The target is a BEACH domain-containing protein.

Target sequence: MQTLTDNRLDFHQKLEFVWDETFLTGKTYFQPPSNIKLEYPCMVYEPSGIENRNADNEPYRRNFRYSVKVISKSPLHPVIDRLLNFKYCTYDRHYVADGLNHDVFTIYN

Starting antibody Fv, numbered sequentially along each chain: VH: QVQLVQSGAEVKKPGASVKVSCKASGYTFTDYVIHWVRQAPGQRLEWMGDIYVIADVTGYNQKFKGRVTITRDTSASTAYMELSSLRSEDTAVYYCARGKGGRLDSWGQGTLVTVSS VL: DIVMTQSPLSLPVTPGEPASISCRSRQSLLLSNGINPLAWYLQKPGQSPQLLIYKASNRFSGVPDRFSGSGSGTDFTLKISRVEAEDVGVYYCFQLLQLPYTFGGGTKLEIK

All structures and outcomes here come from computation, not from experiment.

What happens with VL P37F and K55V? VL Pro37 in CDR-L1 and VL Lys55 in CDR-L2 both pack against Phe23, a loop residue of the target. The pair is predicted to impair binding severely, and no reliable complex emerges. Adding a ring while shortening a side chain may distort the pocket around target Phe23. The starting design remains the template, the best design so far.

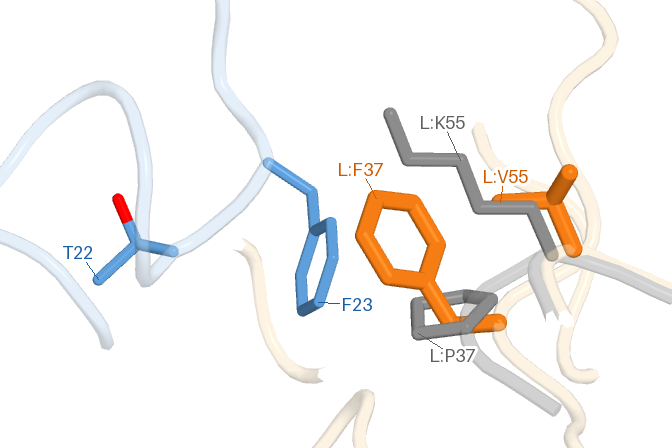
VL P37F and K55V, overlaid on the earlier pose near target Thr22 and Phe23, with old side chains gray, new ones orange and the target blue. Dashes in these pictures mark polar contacts in a single prediction; a bond that most other predictions lack is treated as absent in the text.

How do VH Y52V, VL I35V and VL Y101L fare? VH Tyr52 in CDR-H2 lies against target Phe17, Val18, Glu21 and Arg82. It hydrogen-bonds to that arginine, as does VL Tyr101 in CDR-L3, while VL Ile35 in CDR-L1 contacts target Phe23. The calculation strongly disfavors the set. The binding mode becomes uncertain, plausibly because two rings and both their hydroxyls disappear at once.

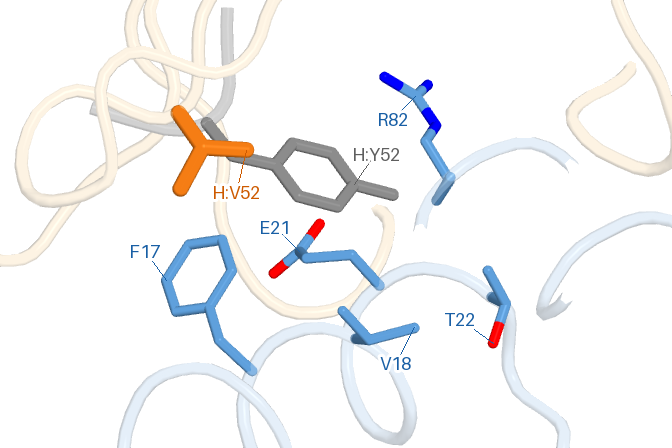
VH Y52V, overlaid on the earlier pose, with target Phe17, Val18, Glu21, Thr22 and Arg82.

What about VH Y32K and D56S? VH Tyr32 in CDR-H1 only grazes target Phe17, and VH Asp56 in CDR-H2 brushes target Asn85 and Lys87. Together they are predicted to be very harmful, leaving no dependable pose. Such faint contacts hardly explain this, though the added positive charge may sit poorly near the target's lysines.

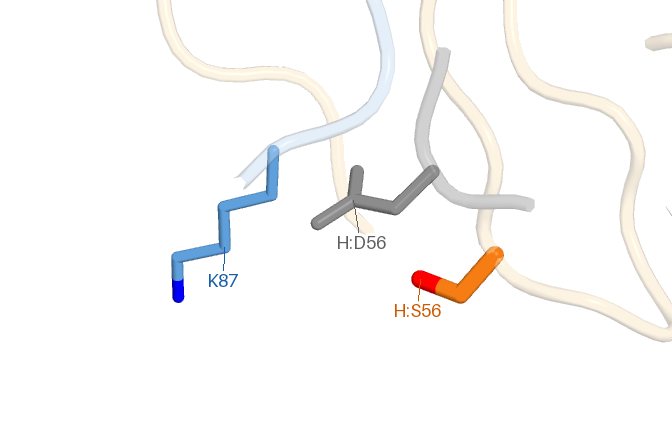
VH D56S with target Lys87.

What does VH I54L do? VH Ile54 in CDR-H2 rests on Lys14 and Phe17 in a target helix. The substitution is predicted to diminish binding. Leucine leaves target Phe17 and only skims Gln13 and Lys14, which suggests that isoleucine's branch near the backbone fits this surface better.

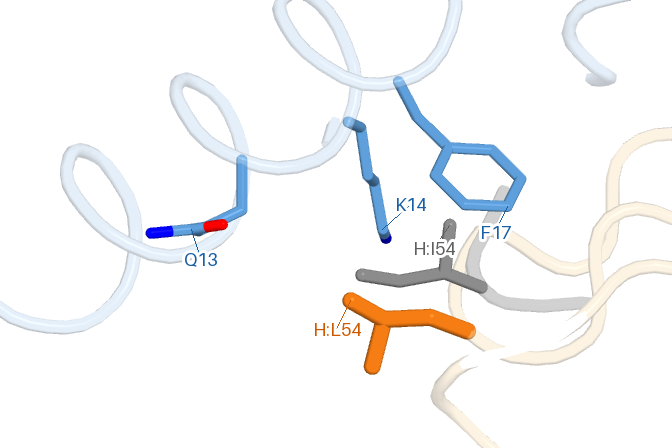
VH I54L with target Gln13, Lys14 and Phe17.

How does the design respond to VH D31E, VH V57A and VL L97F? VH Asp31 in CDR-H1 lightly touches target Phe17, as VL Leu97 in CDR-L3 does target Pro78. VH Val57 in CDR-H2 packs against target Arg82, Asn85 and Phe86. This trial is predicted to improve binding, and all three substitutions enter the template. VH Glu31 and VL Phe97 stay peripheral, and VH Ala57 keeps only target Phe86, but VL Leu31 now reaches target Leu24 and VL Leu99 reaches Arg82. The smaller alanine may let the partners settle closer, although no substitution can take the credit alone.

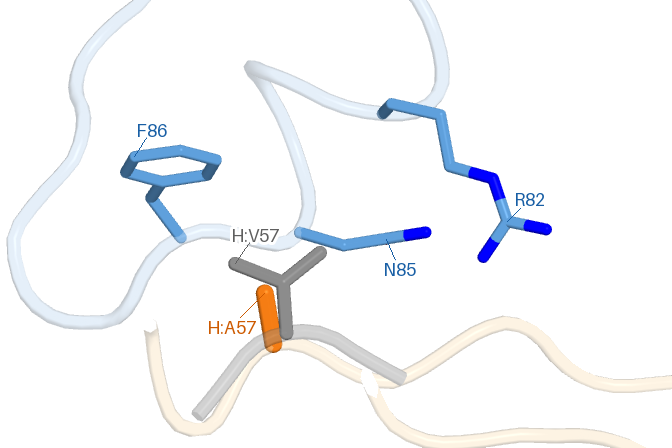
VH V57A with target Arg82, Asn85 and Phe86.

And VH G101K? VH Gly101 in CDR-H3 makes a backbone hydrogen bond to target Glu21. The calculation favors the lysine, which joins the template. It keeps that bond and adds packing against target Asp20, while VL Leu31 lets go of target Leu24. A long, positive side chain probably suits this acidic stretch of helix, though no salt bridge appears.

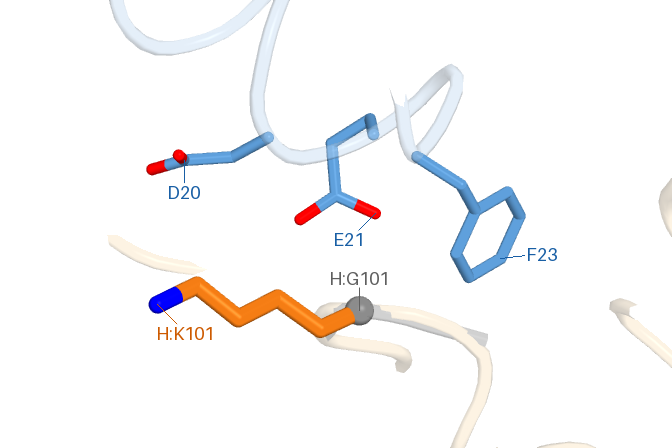
VH G101K with target Asp20, Glu21 and Phe23.

What comes of VH I54L, A57G and G59A, all in CDR-H2? VH Ile54 contacts target Lys14 and Phe17, VH Ala57 contacts Phe86, and VH Gly59 grazes Arg82 and Asn85. Predicted binding falls sharply. VH Leu54 shifts to target Gln13, VH Gly57 has no stable contact, and VH Ala59 stays marginal. Losing packing against both target phenylalanines likely outweighs a contact gained between VL Ile35 and target Phe23.

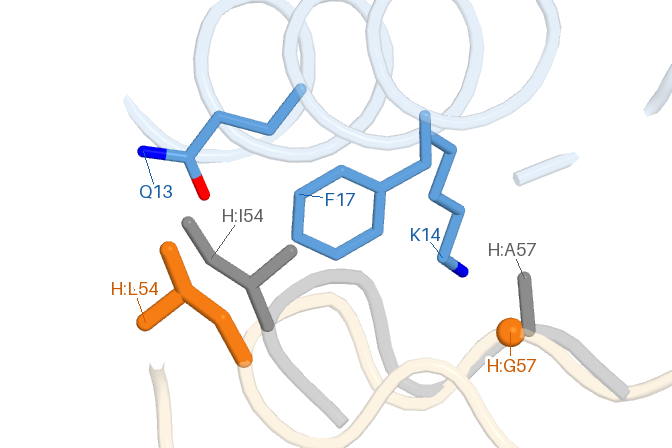
VH I54L and A57G with target Gln13, Lys14 and Phe17, the old binder overlaid on the new pose.

What is the effect of VH D50M? VH Asp50 in CDR-H2 forms a salt bridge with target Arg82. Methionine is predicted to be very harmful, and the complex can no longer be placed with confidence. Presumably an arginine enclosed by the antibody needs a negative partner.

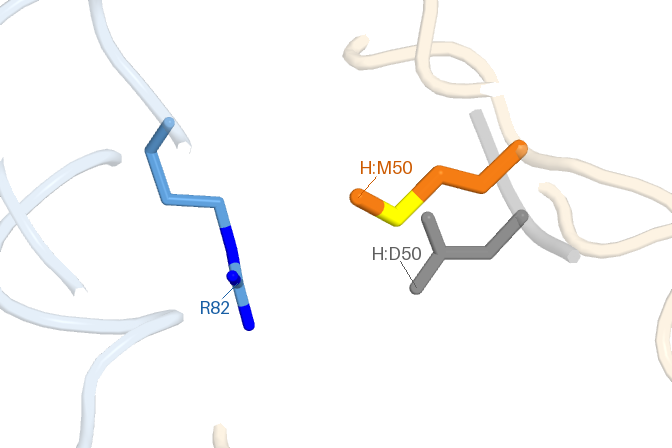
VH D50M with target Arg82.

Where does VH E31V lead? VH Glu31 in CDR-H1 makes only glancing contact with target Phe17. The substitution is predicted to be harmless but brings no clear gain, so the template keeps glutamate. Valine touches just as lightly, and VL Ile35 picks up target Phe23. Position 31 of VH seems too peripheral for its charge to matter much.

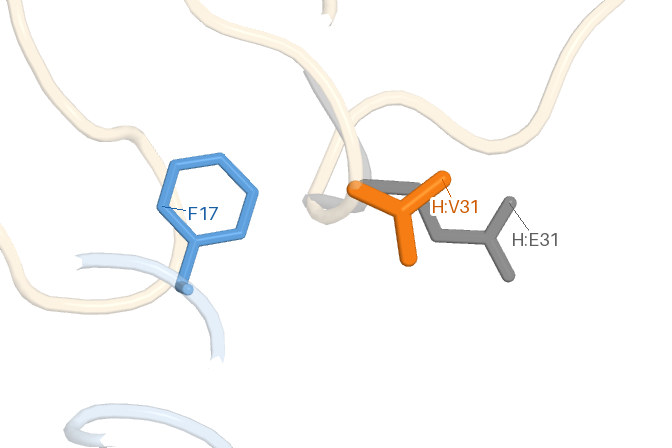
VH E31V with target Phe17.

How do VH D50V and T58Y work out in CDR-H2? VH Asp50 pairs with target Arg82, and the backbone of VH Thr58 hydrogen-bonds to target Asn85. The combination is heavily disfavored by the calculation and yields no trustworthy pose. As with methionine, losing the salt bridge could be enough, so the tyrosine's own effect is unknown.

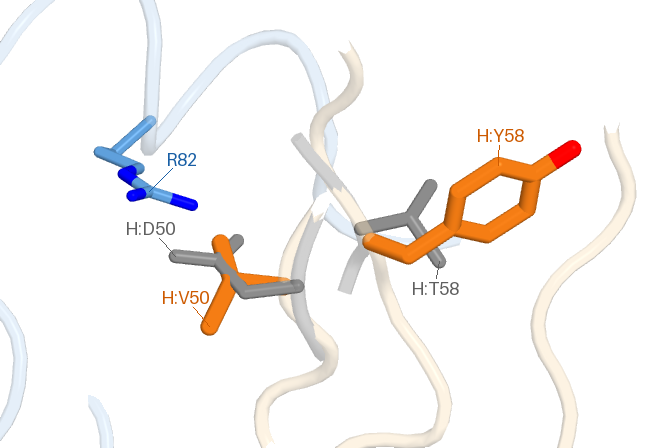
VH T58Y and D50V, overlaid on the earlier pose, with target Arg82.

What follows from VH G102R? VH Gly102 in CDR-H3 just brushes target Glu21 and Phe23. Arginine is predicted to diminish binding greatly, and no convincing complex forms. Despite the nearby acid, there may be no room for a large side chain, or the loop may need glycine's flexibility.

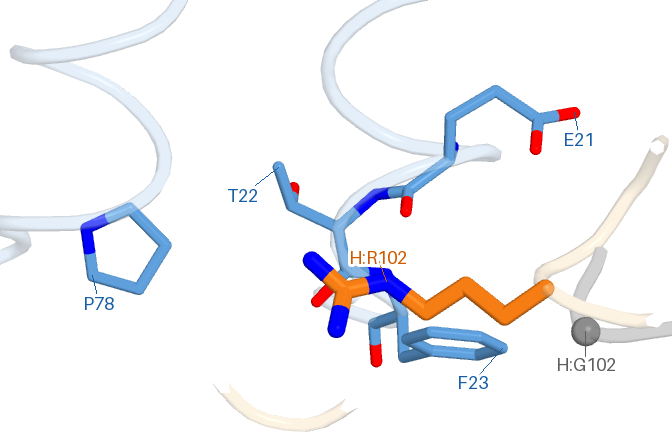
VH G102R, overlaid on the earlier pose, with target Glu21, Thr22, Phe23 and Pro78.

What if VH I54D is paired with VL N33S? VH Ile54 covers target Lys14 and Phe17, and VL Asn33 in CDR-L1 hydrogen-bonds to the backbone of target Phe23. The pair is predicted to impair binding badly, with no settled pose. Aspartate is likely a poor neighbor for an aromatic ring, and serine may be too short to keep the bond.

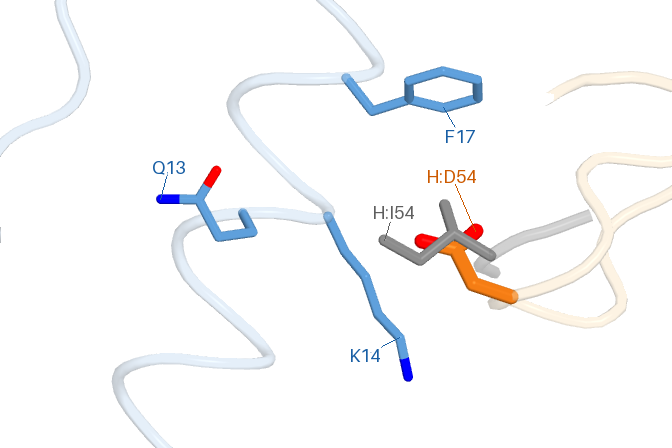
VH I54D with target Gln13, Lys14 and Phe17.

What do VH Y52F, VH I54L and VL P37A do together? VH Tyr52 packs across the target's helices and hydrogen-bonds to Arg82, VH Ile54 meets target Lys14 and Phe17, and VL Pro37 meets target Phe23. The calculation strongly disfavors them. VH Phe52 keeps the packing but lacks the hydrogen bond, VH Leu54 again trades target Phe17 for Gln13, and VL Ala37 still contacts target Phe23. Leucine was disfavored alone, and the missing hydroxyl may add to the cost.

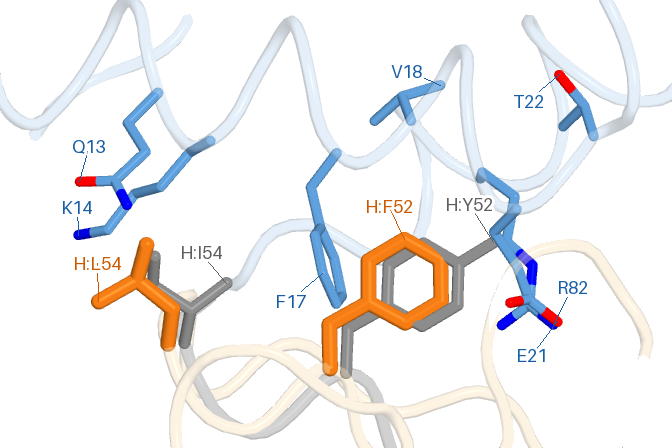
VH Y52F and I54L with target Gln13, Lys14, Phe17, Val18, Glu21, Thr22 and Arg82.

What about VH T58A with VL F97Y? VH Thr58 in CDR-H2 has its backbone hydrogen bond to target Asn85, and VL Phe97 in CDR-L3 skims target Pro78. This trial is predicted to boost binding, and both substitutions pass into the template. VH Ala58 now only grazes target Asn85, and VL Tyr97 is as peripheral as its predecessor. The contacts do not explain the gain.

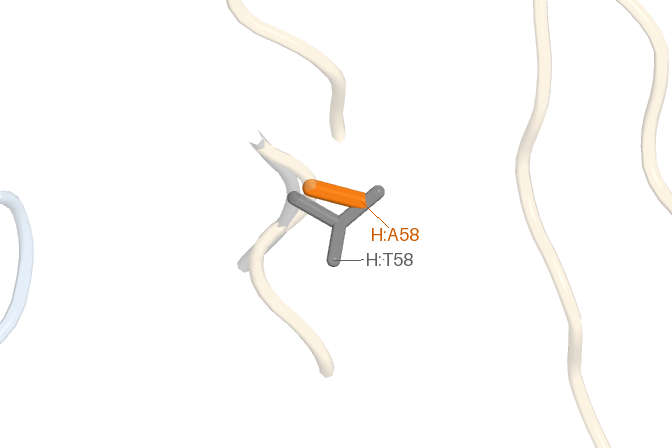
VH T58A, with no target residue close enough to be drawn.

How do VH D56S, VL L31Y and VL Y101A turn out? In this template VH Asp56 forms a salt bridge with target Lys87. VL Leu31 in CDR-L1 packs against target Phe23, and VL Tyr101 hydrogen-bonds to target Arg82. The set is predicted to be very harmful. VL Tyr31 contacts target Phe23 and Pro78 and bonds to the backbone of Thr22, while VH Lys101 gains target Phe23 and VL Leu96 loses it. VH Ser56 and VL Ala101 hold no lasting contacts, and those two lost polar links probably outweigh the additions.

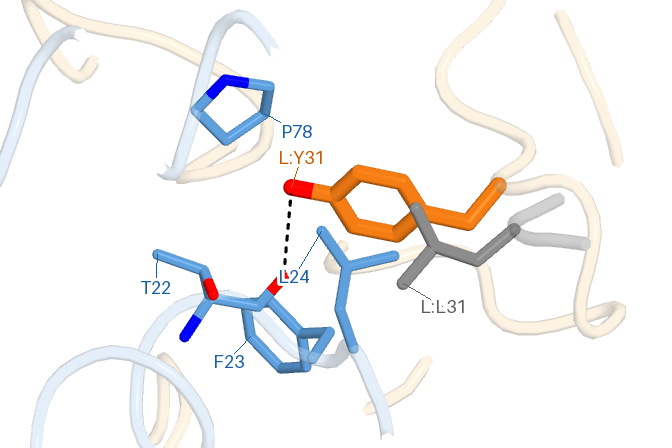
VL L31Y with target Thr22, Phe23, Leu24 and Pro78.

What happens with VH A58N, VL L96W and VL L99W? VH Ala58 brushes target Asn85, while in CDR-L3, VL Leu96 lies against target Phe23 and VL Leu99 against target Arg82. Binding is predicted to suffer greatly, and the pose becomes unreliable. Two tryptophans may overfill spaces that leucine fits.

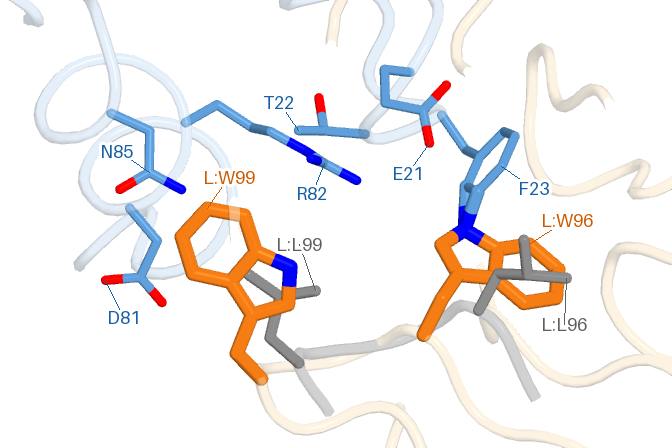
VL L99W and L96W, overlaid on the earlier pose, with target Glu21, Thr22, Phe23, Asp81, Arg82 and Asn85.

The best design overall carries VH D31E, V57A, T58A and G101K, plus VL L97Y. It has a confidently modelled interface and is predicted to bind far better than the starting antibody.

Final sequence: VH: QVQLVQSGAEVKKPGASVKVSCKASGYTFTEYVIHWVRQAPGQRLEWMGDIYVIADAAGYNQKFKGRVTITRDTSASTAYMELSSLRSEDTAVYYCARGKKGRLDSWGQGTLVTVSS VL: DIVMTQSPLSLPVTPGEPASISCRSRQSLLLSNGINPLAWYLQKPGQSPQLLIYKASNRFSGVPDRFSGSGSGTDFTLKISRVEAEDVGVYYCFQLYQLPYTFGGGTKLEIK

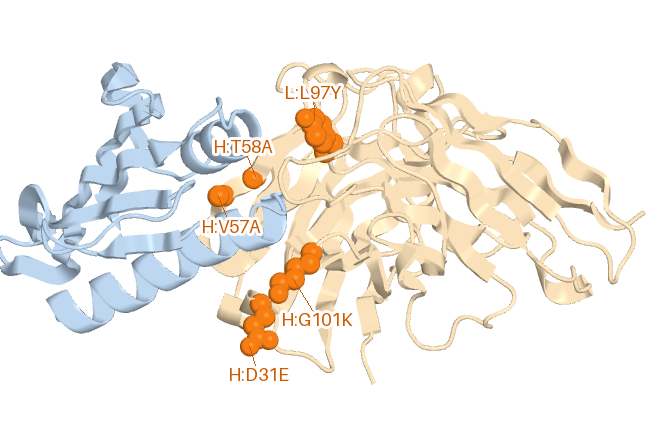
The final complex, with the target pale blue, the binder pale orange and side chains that differ from the start as orange spheres.

The predictions favor a binder built around three target residues. Arg82 wants an acid at VH 50, with hydrogen-bonding tyrosines at VH 52 and VL 101 and leucine at VL 99. Phe23 wants a snug, largely aliphatic pocket of VL Leu31, Ile35, Pro37, Lys55 and Leu96, with VL Asn33 holding its backbone. Phe17 wants nonpolar cover from VH Val33, Tyr52 and Ile54.

Around these, the calculation favors VH Lys101 beside target Asp20 and Glu21, VH Asp56 opposite target Lys87, and alanines at VH 55 and 57 against target Phe86. VH 31 appears tolerant. On their own, methionine at VH 50, leucine at VH 54 and arginine at VH 102 are each disfavored. Removing the tyrosine hydroxyls or crowding large rings around target Phe23 and Arg82 also looks best avoided, though that evidence comes only from combined substitutions.